The target is a zinc finger DksA/TraR C4-type domain-containing protein from Actinomycetes.

Target sequence: MTVLASSPSMDDIGRLLQQRYEEAVEQVRLEALARAELHVTLQGPGDVADAGLLISESAQQELVSAALREQLQRLEAALERWSAGTLGTCESCGGQIPPGRLEIMPWATHCVPCQGTAGRNR

Starting minibinder sequence: SAEEQRDANIKAIKLLLELNKAKSINEKIELTKQIADLLSNPKVRKKAEDAVETLEEYRKQPPSIRLMIRIKVLVEQLAEVIANDVLKQDQ

Predicted starting complex, target first:
């Protein structure tokens, strides 16, 4: 056992993944409420400058919404891999994704060497 | 030295786990500053420093659901960038 020997178990990673998924679902729900609030504000009376500011805020909110949906999709796919027993297996080489990496990024699909070779930064 | 950078990387990972648990914007700002000081990659350090500036601007605004979500997205995206950089060095 090393000095930092408490590596997370796959049960621990699965529990973390479920927690992160539930948080992502709630974030998507809350974002939908925030978008509805912004939409109501844009329908109200106001001058042109106020409308322009609110349209800019709506565009920024769309970027946030896209990021939330992307994260939710990654977490859903990770839950499917965990259920199938393939979470932690690199999609390129079949090697182990280090548990420390999964603790921070439970949606990781590649080990560090293959991530660099694949040309994608995950 | 290489030993000092390895120690800094270990500390950065621990602080990232604490950042994930942080509840208040003040905690997020302080942790992000500490992490930024440990990063050797200047592009990643600048992203962390820019995130601190953005969080400080958000702290000045009235609380709202929109703001809370923007903070969470910013921190999540930053944490992924930092973790990928630091873990690559450790492997």
């Amino acid at each position: 056992m090393t000095v930092l020997a408490s590596s997370p178990s796959m049960d621990d990673i699965g529990r973390l993944l479920q927690q992160r998924y539930e948080e992502a679902v709630e974030q998507v729900r809350l974002e939908a409420l925030a978008r509805a609030e912004l939409h109501v504000t844009l329908q109200g009376p106001g001058d042109v400058a106020d409308a322009g500011l609110l349209i800019s805020e709506s565009a920024q909110q769309e970027l946030v919404s896209a990021a939330l949906r992307e994260q939710l999709q990654r977490l859903e796919a990770a839950l499917e891999r965990w259920s199938a027993g393939t979470l932690g297996t690199c999609e390129s080489c079949g090697g182990q994704i280090p548990p420390g990496r999964l603790e921070i990024m439970p949606w990781a699909t590649h080990c560090v060497p293959c991530q660099g070779t694949a040309g994608r930064n995950r | 030295s290489a030993e000092e950078q390895r120690d800094a990387n270990i500390k950065a990972i621990k602080l990232l786990l604490e950042l994930n648990k942080a509840k208040s914007i003040n905690e997020k700002i302080e942790l992000t500053k500490q992490i930024a000081d440990l990063l050797s990659n200047p592009k990643v350090r600048k992203k962390a420093e820019d995130a601190v500036e953005t969080l400080e601007e958000y702290r000045k605004q009235p609380p709202s659901i929109r703001l809370m979500i923007r903070i969470k997205v910013l921190v999540e995206q930053l944490a992924e960038v930092i973790a990928n950089d630091v873990l690559k060095q450790d492997q």

Every structure and binding effect described here is a computational prediction, not a measurement.

The first step is I65V, in helix 4 of the binder. Predicted affinity for the target is about the same. Valine is one carbon smaller than isoleucine but rests against the same target residue, L30, so the extra carbon seems to add little. The starting design stays in place.

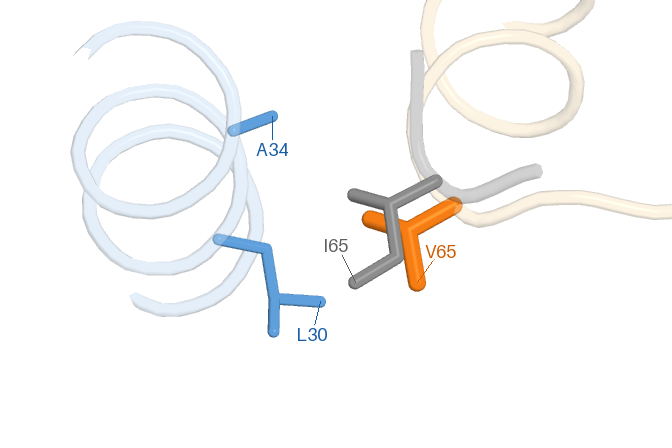
I65V beside target L30 and A34, with the old side chain in gray, the new one in orange and target residues in blue. In every panel, a dashed line is a polar contact in that particular model; some don't hold up in repeat predictions, and the text doesn't count them.

With R70G, also in helix 4, the binder's hold is expected to loosen sharply. The arginine forms a salt bridge with target E57 and lies against Q60, whereas the glycine variant cannot be placed reliably on the target. Glycine removes the side chain and tends to destabilize helices, and either could contribute. R70 stays.

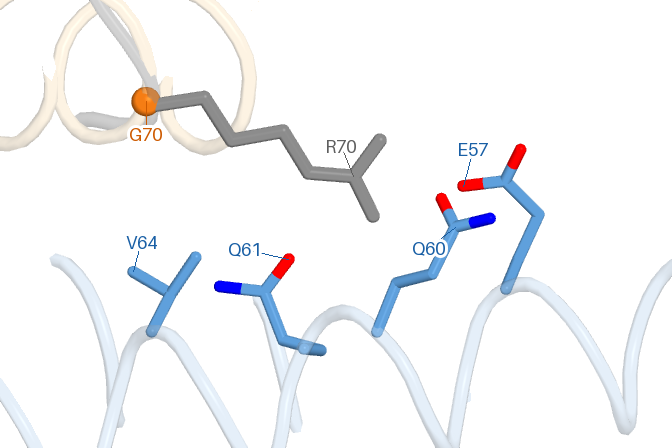
R70G laid onto the earlier design's pose, with target E57, Q60, Q61 and V64.

The variant carrying R66Q and A83L in helix 4 is predicted to bind far less tightly than the starting design. Beforehand, binder R66 contacts target A34 and Q61, and binder A83 sits against target I104. Afterward there is no dependable bound arrangement to inspect. Leucine may be too large for the alanine's space, but this step cannot separate the mutations, and both are dropped.

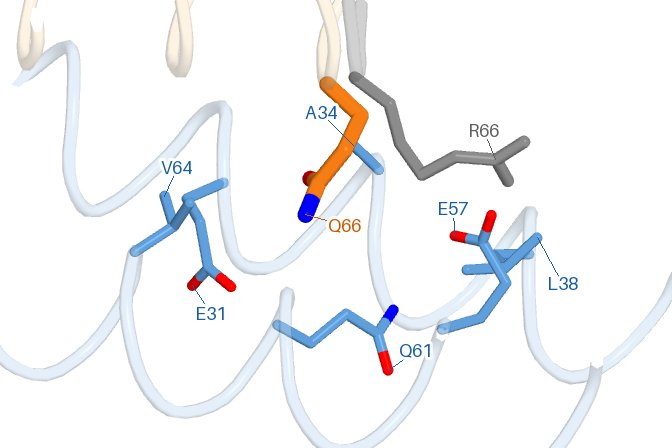
R66Q among target E31, A34, L38, E57, Q61 and V64.

L87F, near the end of helix 4, makes for a stronger predicted binder. Leucine contacts target R101, and phenylalanine keeps that contact while reaching G100. A glycine leaves the target's backbone exposed, and a broad, flat ring plausibly covers it better than a branched side chain does. This variant becomes the best design so far.

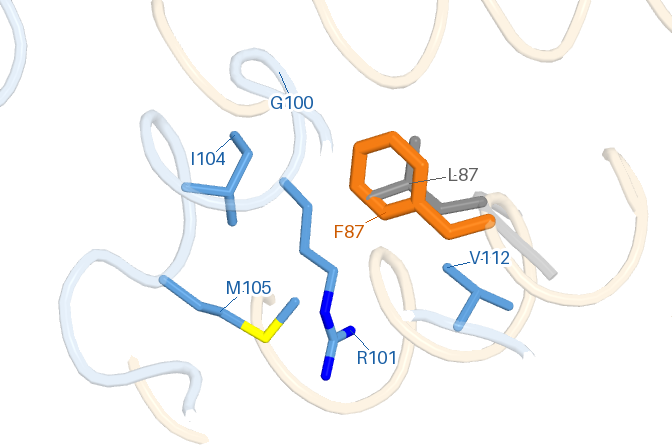
L87F with target G100, R101, I104, M105 and V112.

Next comes R70K, and computed affinity falls below that of the best design so far. Lysine keeps the positive charge but loses the salt bridge to target E57, only grazing Q60 and V64. New contacts from binder I65 to target A34 and from binder R66 to target L38 do not compensate. Arginine's longer reach and forked tip appear to matter here, and it is retained.

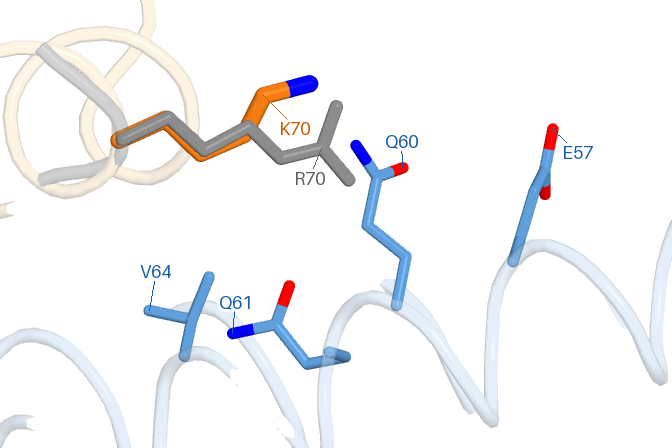
R70K near target E57, Q60, Q61 and V64.

With R70S in place, the modelled hold loosens. Serine is short and uncharged, and it replaces arginine's contacts at target E57 and Q60 with nothing lasting. A polar group alone is evidently a poor substitute for the salt bridge, and the mutation is set aside.

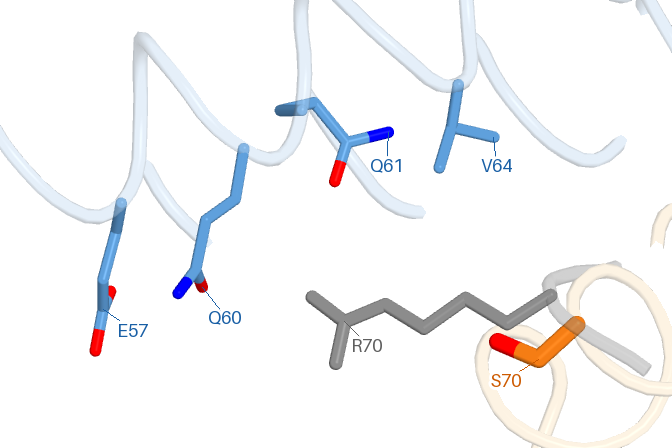
R70S near target E57, Q60, Q61 and V64.

The N20R variant, altered in helix 1, is predicted to bind less tightly than the best design so far. The binder's asparagine just brushes the target's own R20, and the mutation brings two positive charges close together. Binder E76 gains a salt bridge to that target arginine, but repulsion probably outweighs it. The binder keeps N20.

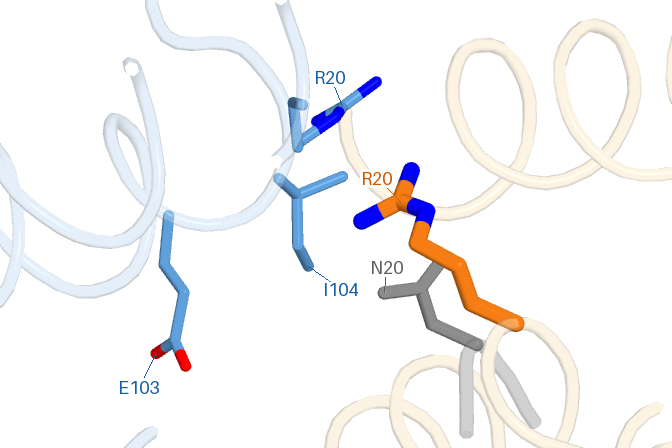
Binder mutation N20R with target R20, E103 and I104.

E76D and E80D together, both in helix 4, leave a much weaker binder in the prediction. Position 76 loses its faint contact with target R20 and Q71. Position 80 keeps its salt bridge to target R74 but no longer lies against M105, and binder A83 parts from target I104. The charges are unchanged, which points to lost reach at one or both positions. Neither mutation is kept.

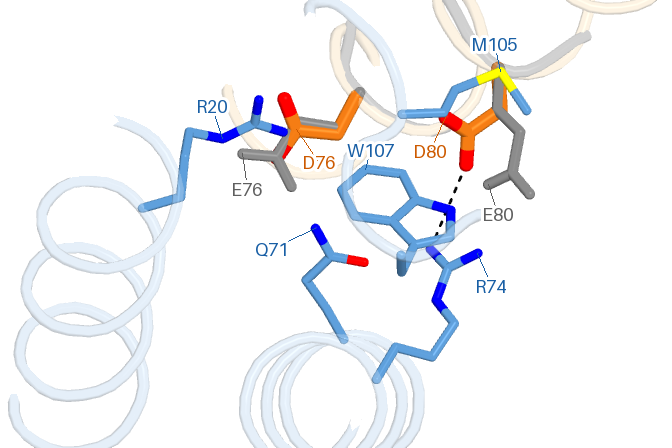
E76D and E80D with target R20, Q71, R74, M105 and W107.

The next step pairs R70E with E80I, and predicted affinity drops steeply. Binder E70 only skims target Q60 and V64, and it carries the same charge as E57, the arginine's former partner. Binder I80 keeps target M105 and adds W107, but gives up the bridge to R74. Losing the charge pairs is a likely cause, though each mutation's share is unknown, and both are discarded.

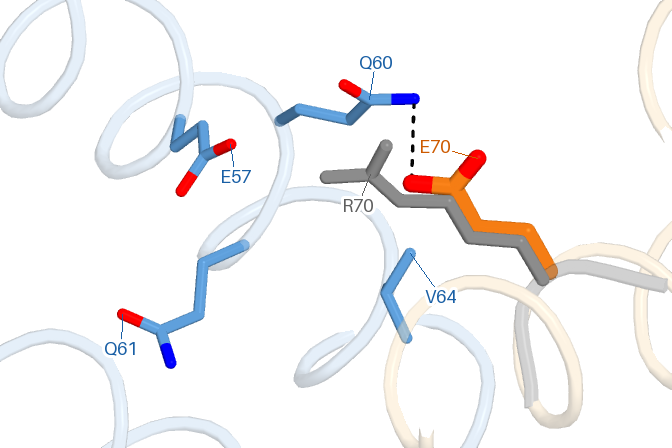
R70E near target E57, Q60, Q61 and V64.

With Q91I at the binder's C-terminus, the hold is expected to stay about the same. Glutamine lies against target V112 and P113, while isoleucine finds no consistent partner. Those contacts at the tip of the chain seem to be worth little. The best design so far is unchanged.

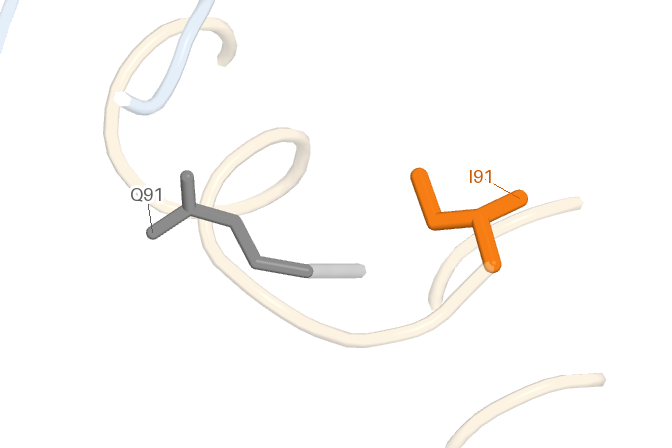
Q91I with the old binder laid onto the new pose and no target residue close enough to be drawn.

The complex with the N84D variant is modelled as less tight. In helix 4, asparagine hydrogen-bonds to target R101 and rests on M105. Aspartate makes a salt bridge to R101 but loses M105. The charge pair may not repay the lost packing and the cost of stripping water from a carboxylate, so the binder keeps N84.

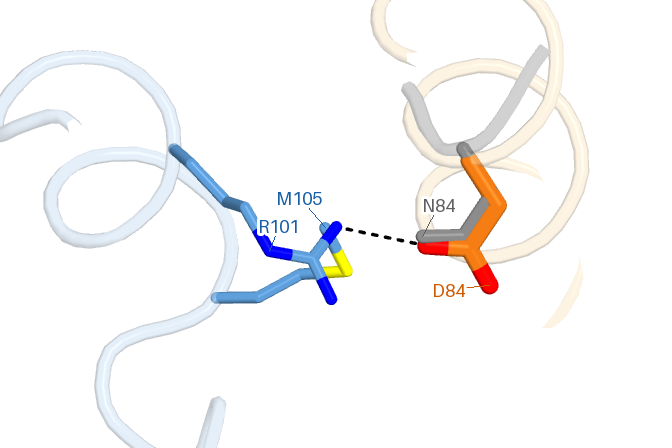
N84D beside target R101 and M105.

I69Y with N84V gives a far weaker predicted binder. Binder I69, in helix 4, nestles among target L30, E31 and L68, while binder N84 engages target R101 and M105. The variant has no trustworthy placement, so its contacts cannot explain the result. Tyrosine may crowd its site, and valine's side chain cannot hydrogen-bond, but neither effect is isolated. Both mutations are dropped.

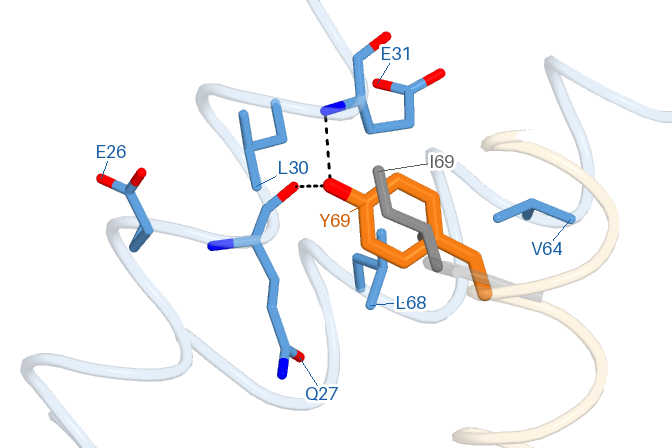
I69Y among target E26, Q27, L30, E31, V64 and L68.

The next step combines I13L in helix 1 with A79I in helix 4. Computed affinity improves. Leucine keeps position 13 against target I104 and adds V3, whereas position 79 only brushes target I104 both before and after. Binder I65 also gains target A34, and binder F87 gains target V112. Broader hydrophobic packing is a reasonable explanation, although neither mutation can be credited alone. Both join L87F in the best design so far.

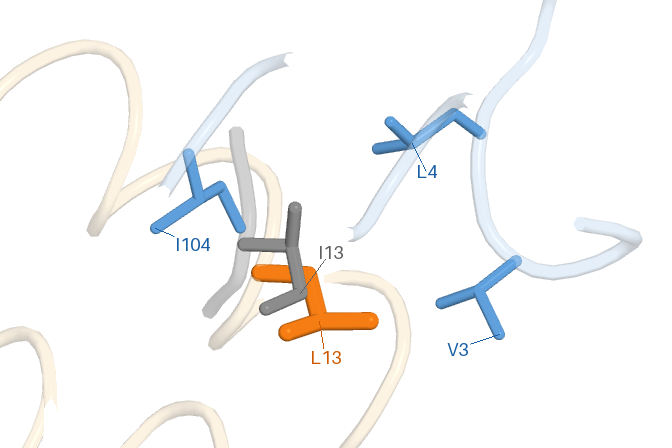
I13L with target V3, L4 and I104.

When Q91V is present, the predicted hold hardly changes. Valine trades glutamine's contacts with target V112 and P113 for a glancing touch on M1. As with isoleucine, the terminal side chain appears to matter little, and the mutation is not carried forward.

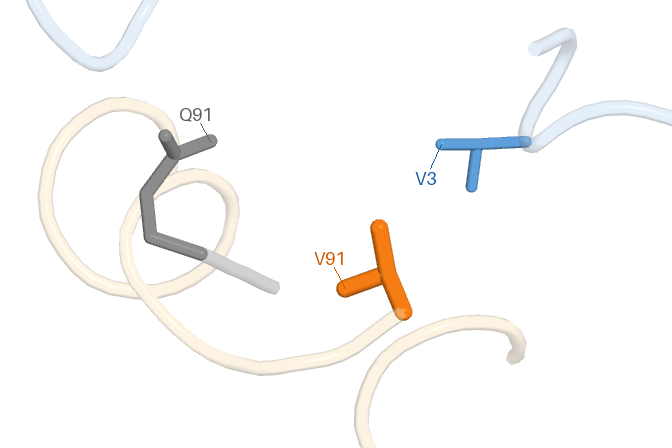
Q91V with target V3, the old binder laid onto the new pose.

The variant with K72Q and E80Y in helix 4 is expected to bind far less tightly than the best design so far. Binder K72 lies against target Q27, which glutamine scarcely reaches. Tyrosine at position 80 contacts target M105 and W107, and binder F87 also picks up M105, but the salt bridge to target R74 is gone. As in the pair containing E80I, added packing may not replace that bridge, though K72Q could share the blame. Neither is kept.

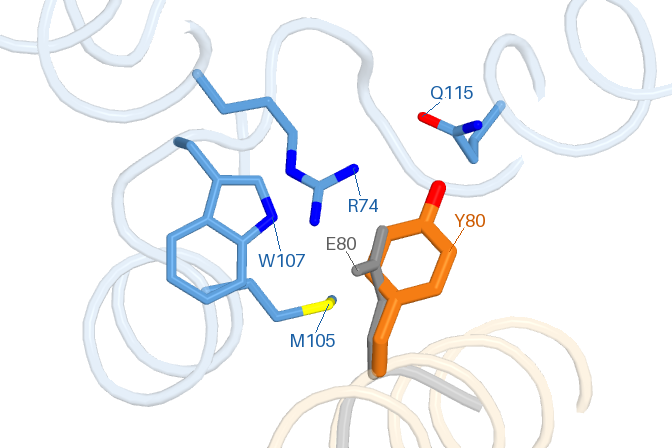
E80Y with target R74, M105, W107 and Q115.

R66Y and M68F, both in helix 4, leave the binder weaker in the model. In the best design so far, R66 bridges to target E57 and contacts Q61. Tyrosine loses the bridge, lies against target A34 and Q61, and hydrogen-bonds to the backbone of Q61. Position 68 goes from grazing target L30 to no lasting contact. These changes do not reveal which mutation is costly, and both are set aside.

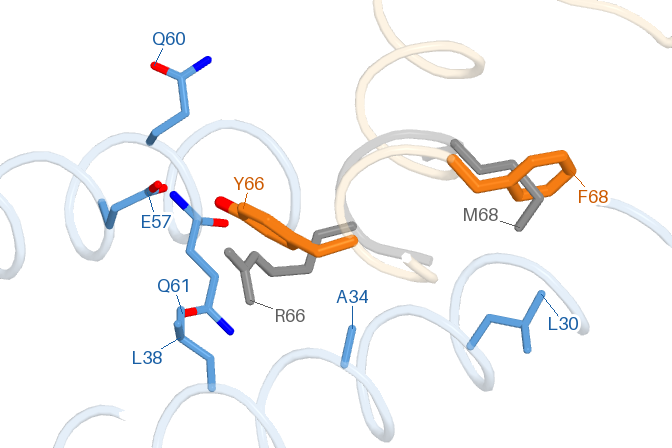
R66Y and M68F with target L30, A34, L38, E57, Q60 and Q61.

R66W follows on its own, and predicted affinity is roughly maintained. Tryptophan gives up the bridge to target E57 but spreads over E31, A34, R35 and Q61. Binder I69 gains target V64, and binder I10 and D90 reach target M1. The wider packing may offset the bridge, or that bridge may be worth little. R66 stays.

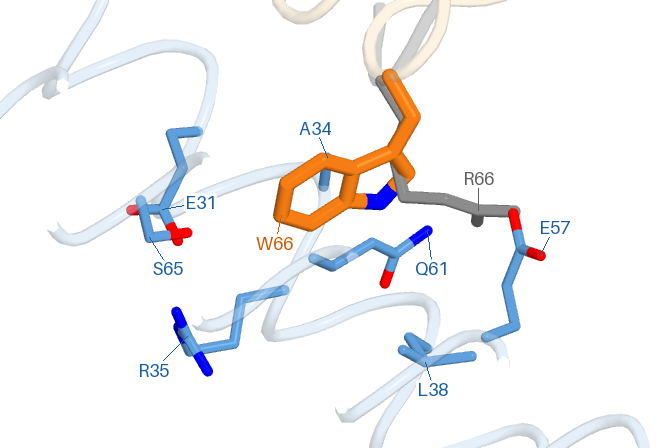
R66W among target E31, A34, R35, L38, E57, Q61 and S65.

With I69L, the binder's hold is predicted to tighten. Leucine keeps isoleucine's contacts with target L30, E31 and L68 and adds Q27. The two side chains are the same size, so the gain plausibly comes from shape: leucine branches farther from the backbone, which also suits a helix. The mutation is carried into the best design so far.

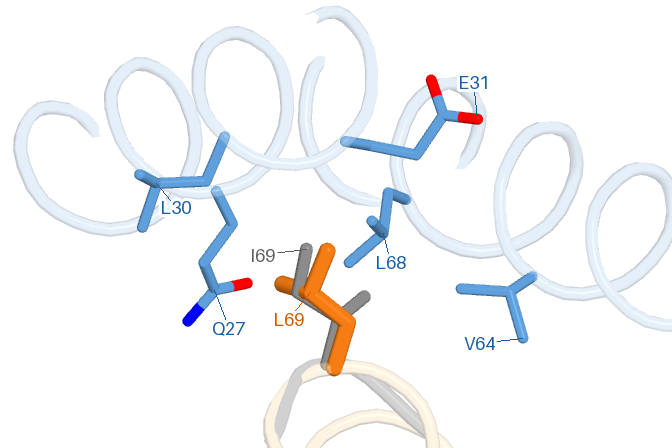
I69L among target Q27, L30, E31, V64 and L68.

The R66Q variant is computed to bind about as tightly as the best design so far. Arginine's packing against target A34 and Q61 and its bridge to E57 give way to a hydrogen bond with the backbone of A34. The bridge from this position therefore looks dispensable. That casts suspicion on A83L in the earlier pairing, although the surrounding design has since changed. R66Q is not adopted.

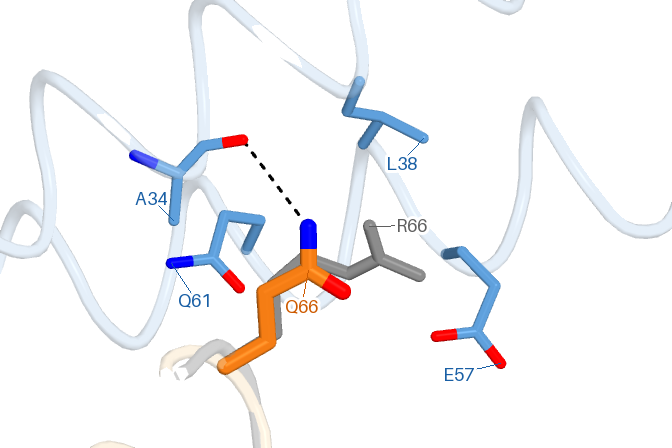
R66Q with target A34, L38, E57 and Q61.

The best design overall carries I13L, I69L, A79I and L87F. It is predicted to bind far better than the start, with a confidently modelled interface.

Final sequence: SAEEQRDANIKALKLLLELNKAKSINEKIELTKQIADLLSNPKVRKKAEDAVETLEEYRKQPPSIRLMLRIKVLVEQLIEVIANDVFKQDQ

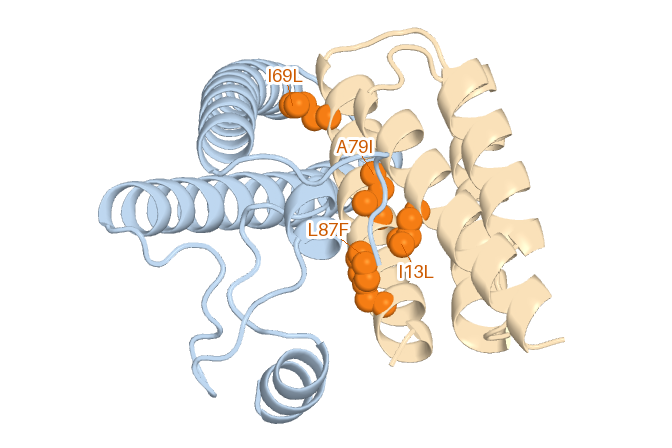
The whole final complex, with the target in pale blue, the binder in pale orange and side chains that differ from the start as orange spheres.

The predictions favor a binder whose helix 4 combines fitted hydrophobic side chains with long charged ones, supported by helix 1 around target I104. They prefer leucine at binder position 69, against target Q27, L30, E31 and L68, and phenylalanine at 87, over target G100 and R101. Binder L13 and I79 are favored as a pair. Among the polar positions, the clearest preferences are arginine at 70 for target E57 and asparagine over aspartate at 84 for target R101. Glutamate at 80, facing target R74 and M105, also looks worth keeping, though it is only ever changed alongside another residue.

Binder positions 65, 66 and 91 tolerate the single mutations tried, without predicted gain. The predictions disfavor replacing binder R70, even with lysine, placing a positive charge beside target R20, and shortening binder E76 and E80 together. Bulkier residues at binder positions 69 and 83 also call for caution, on the weaker evidence of paired mutations.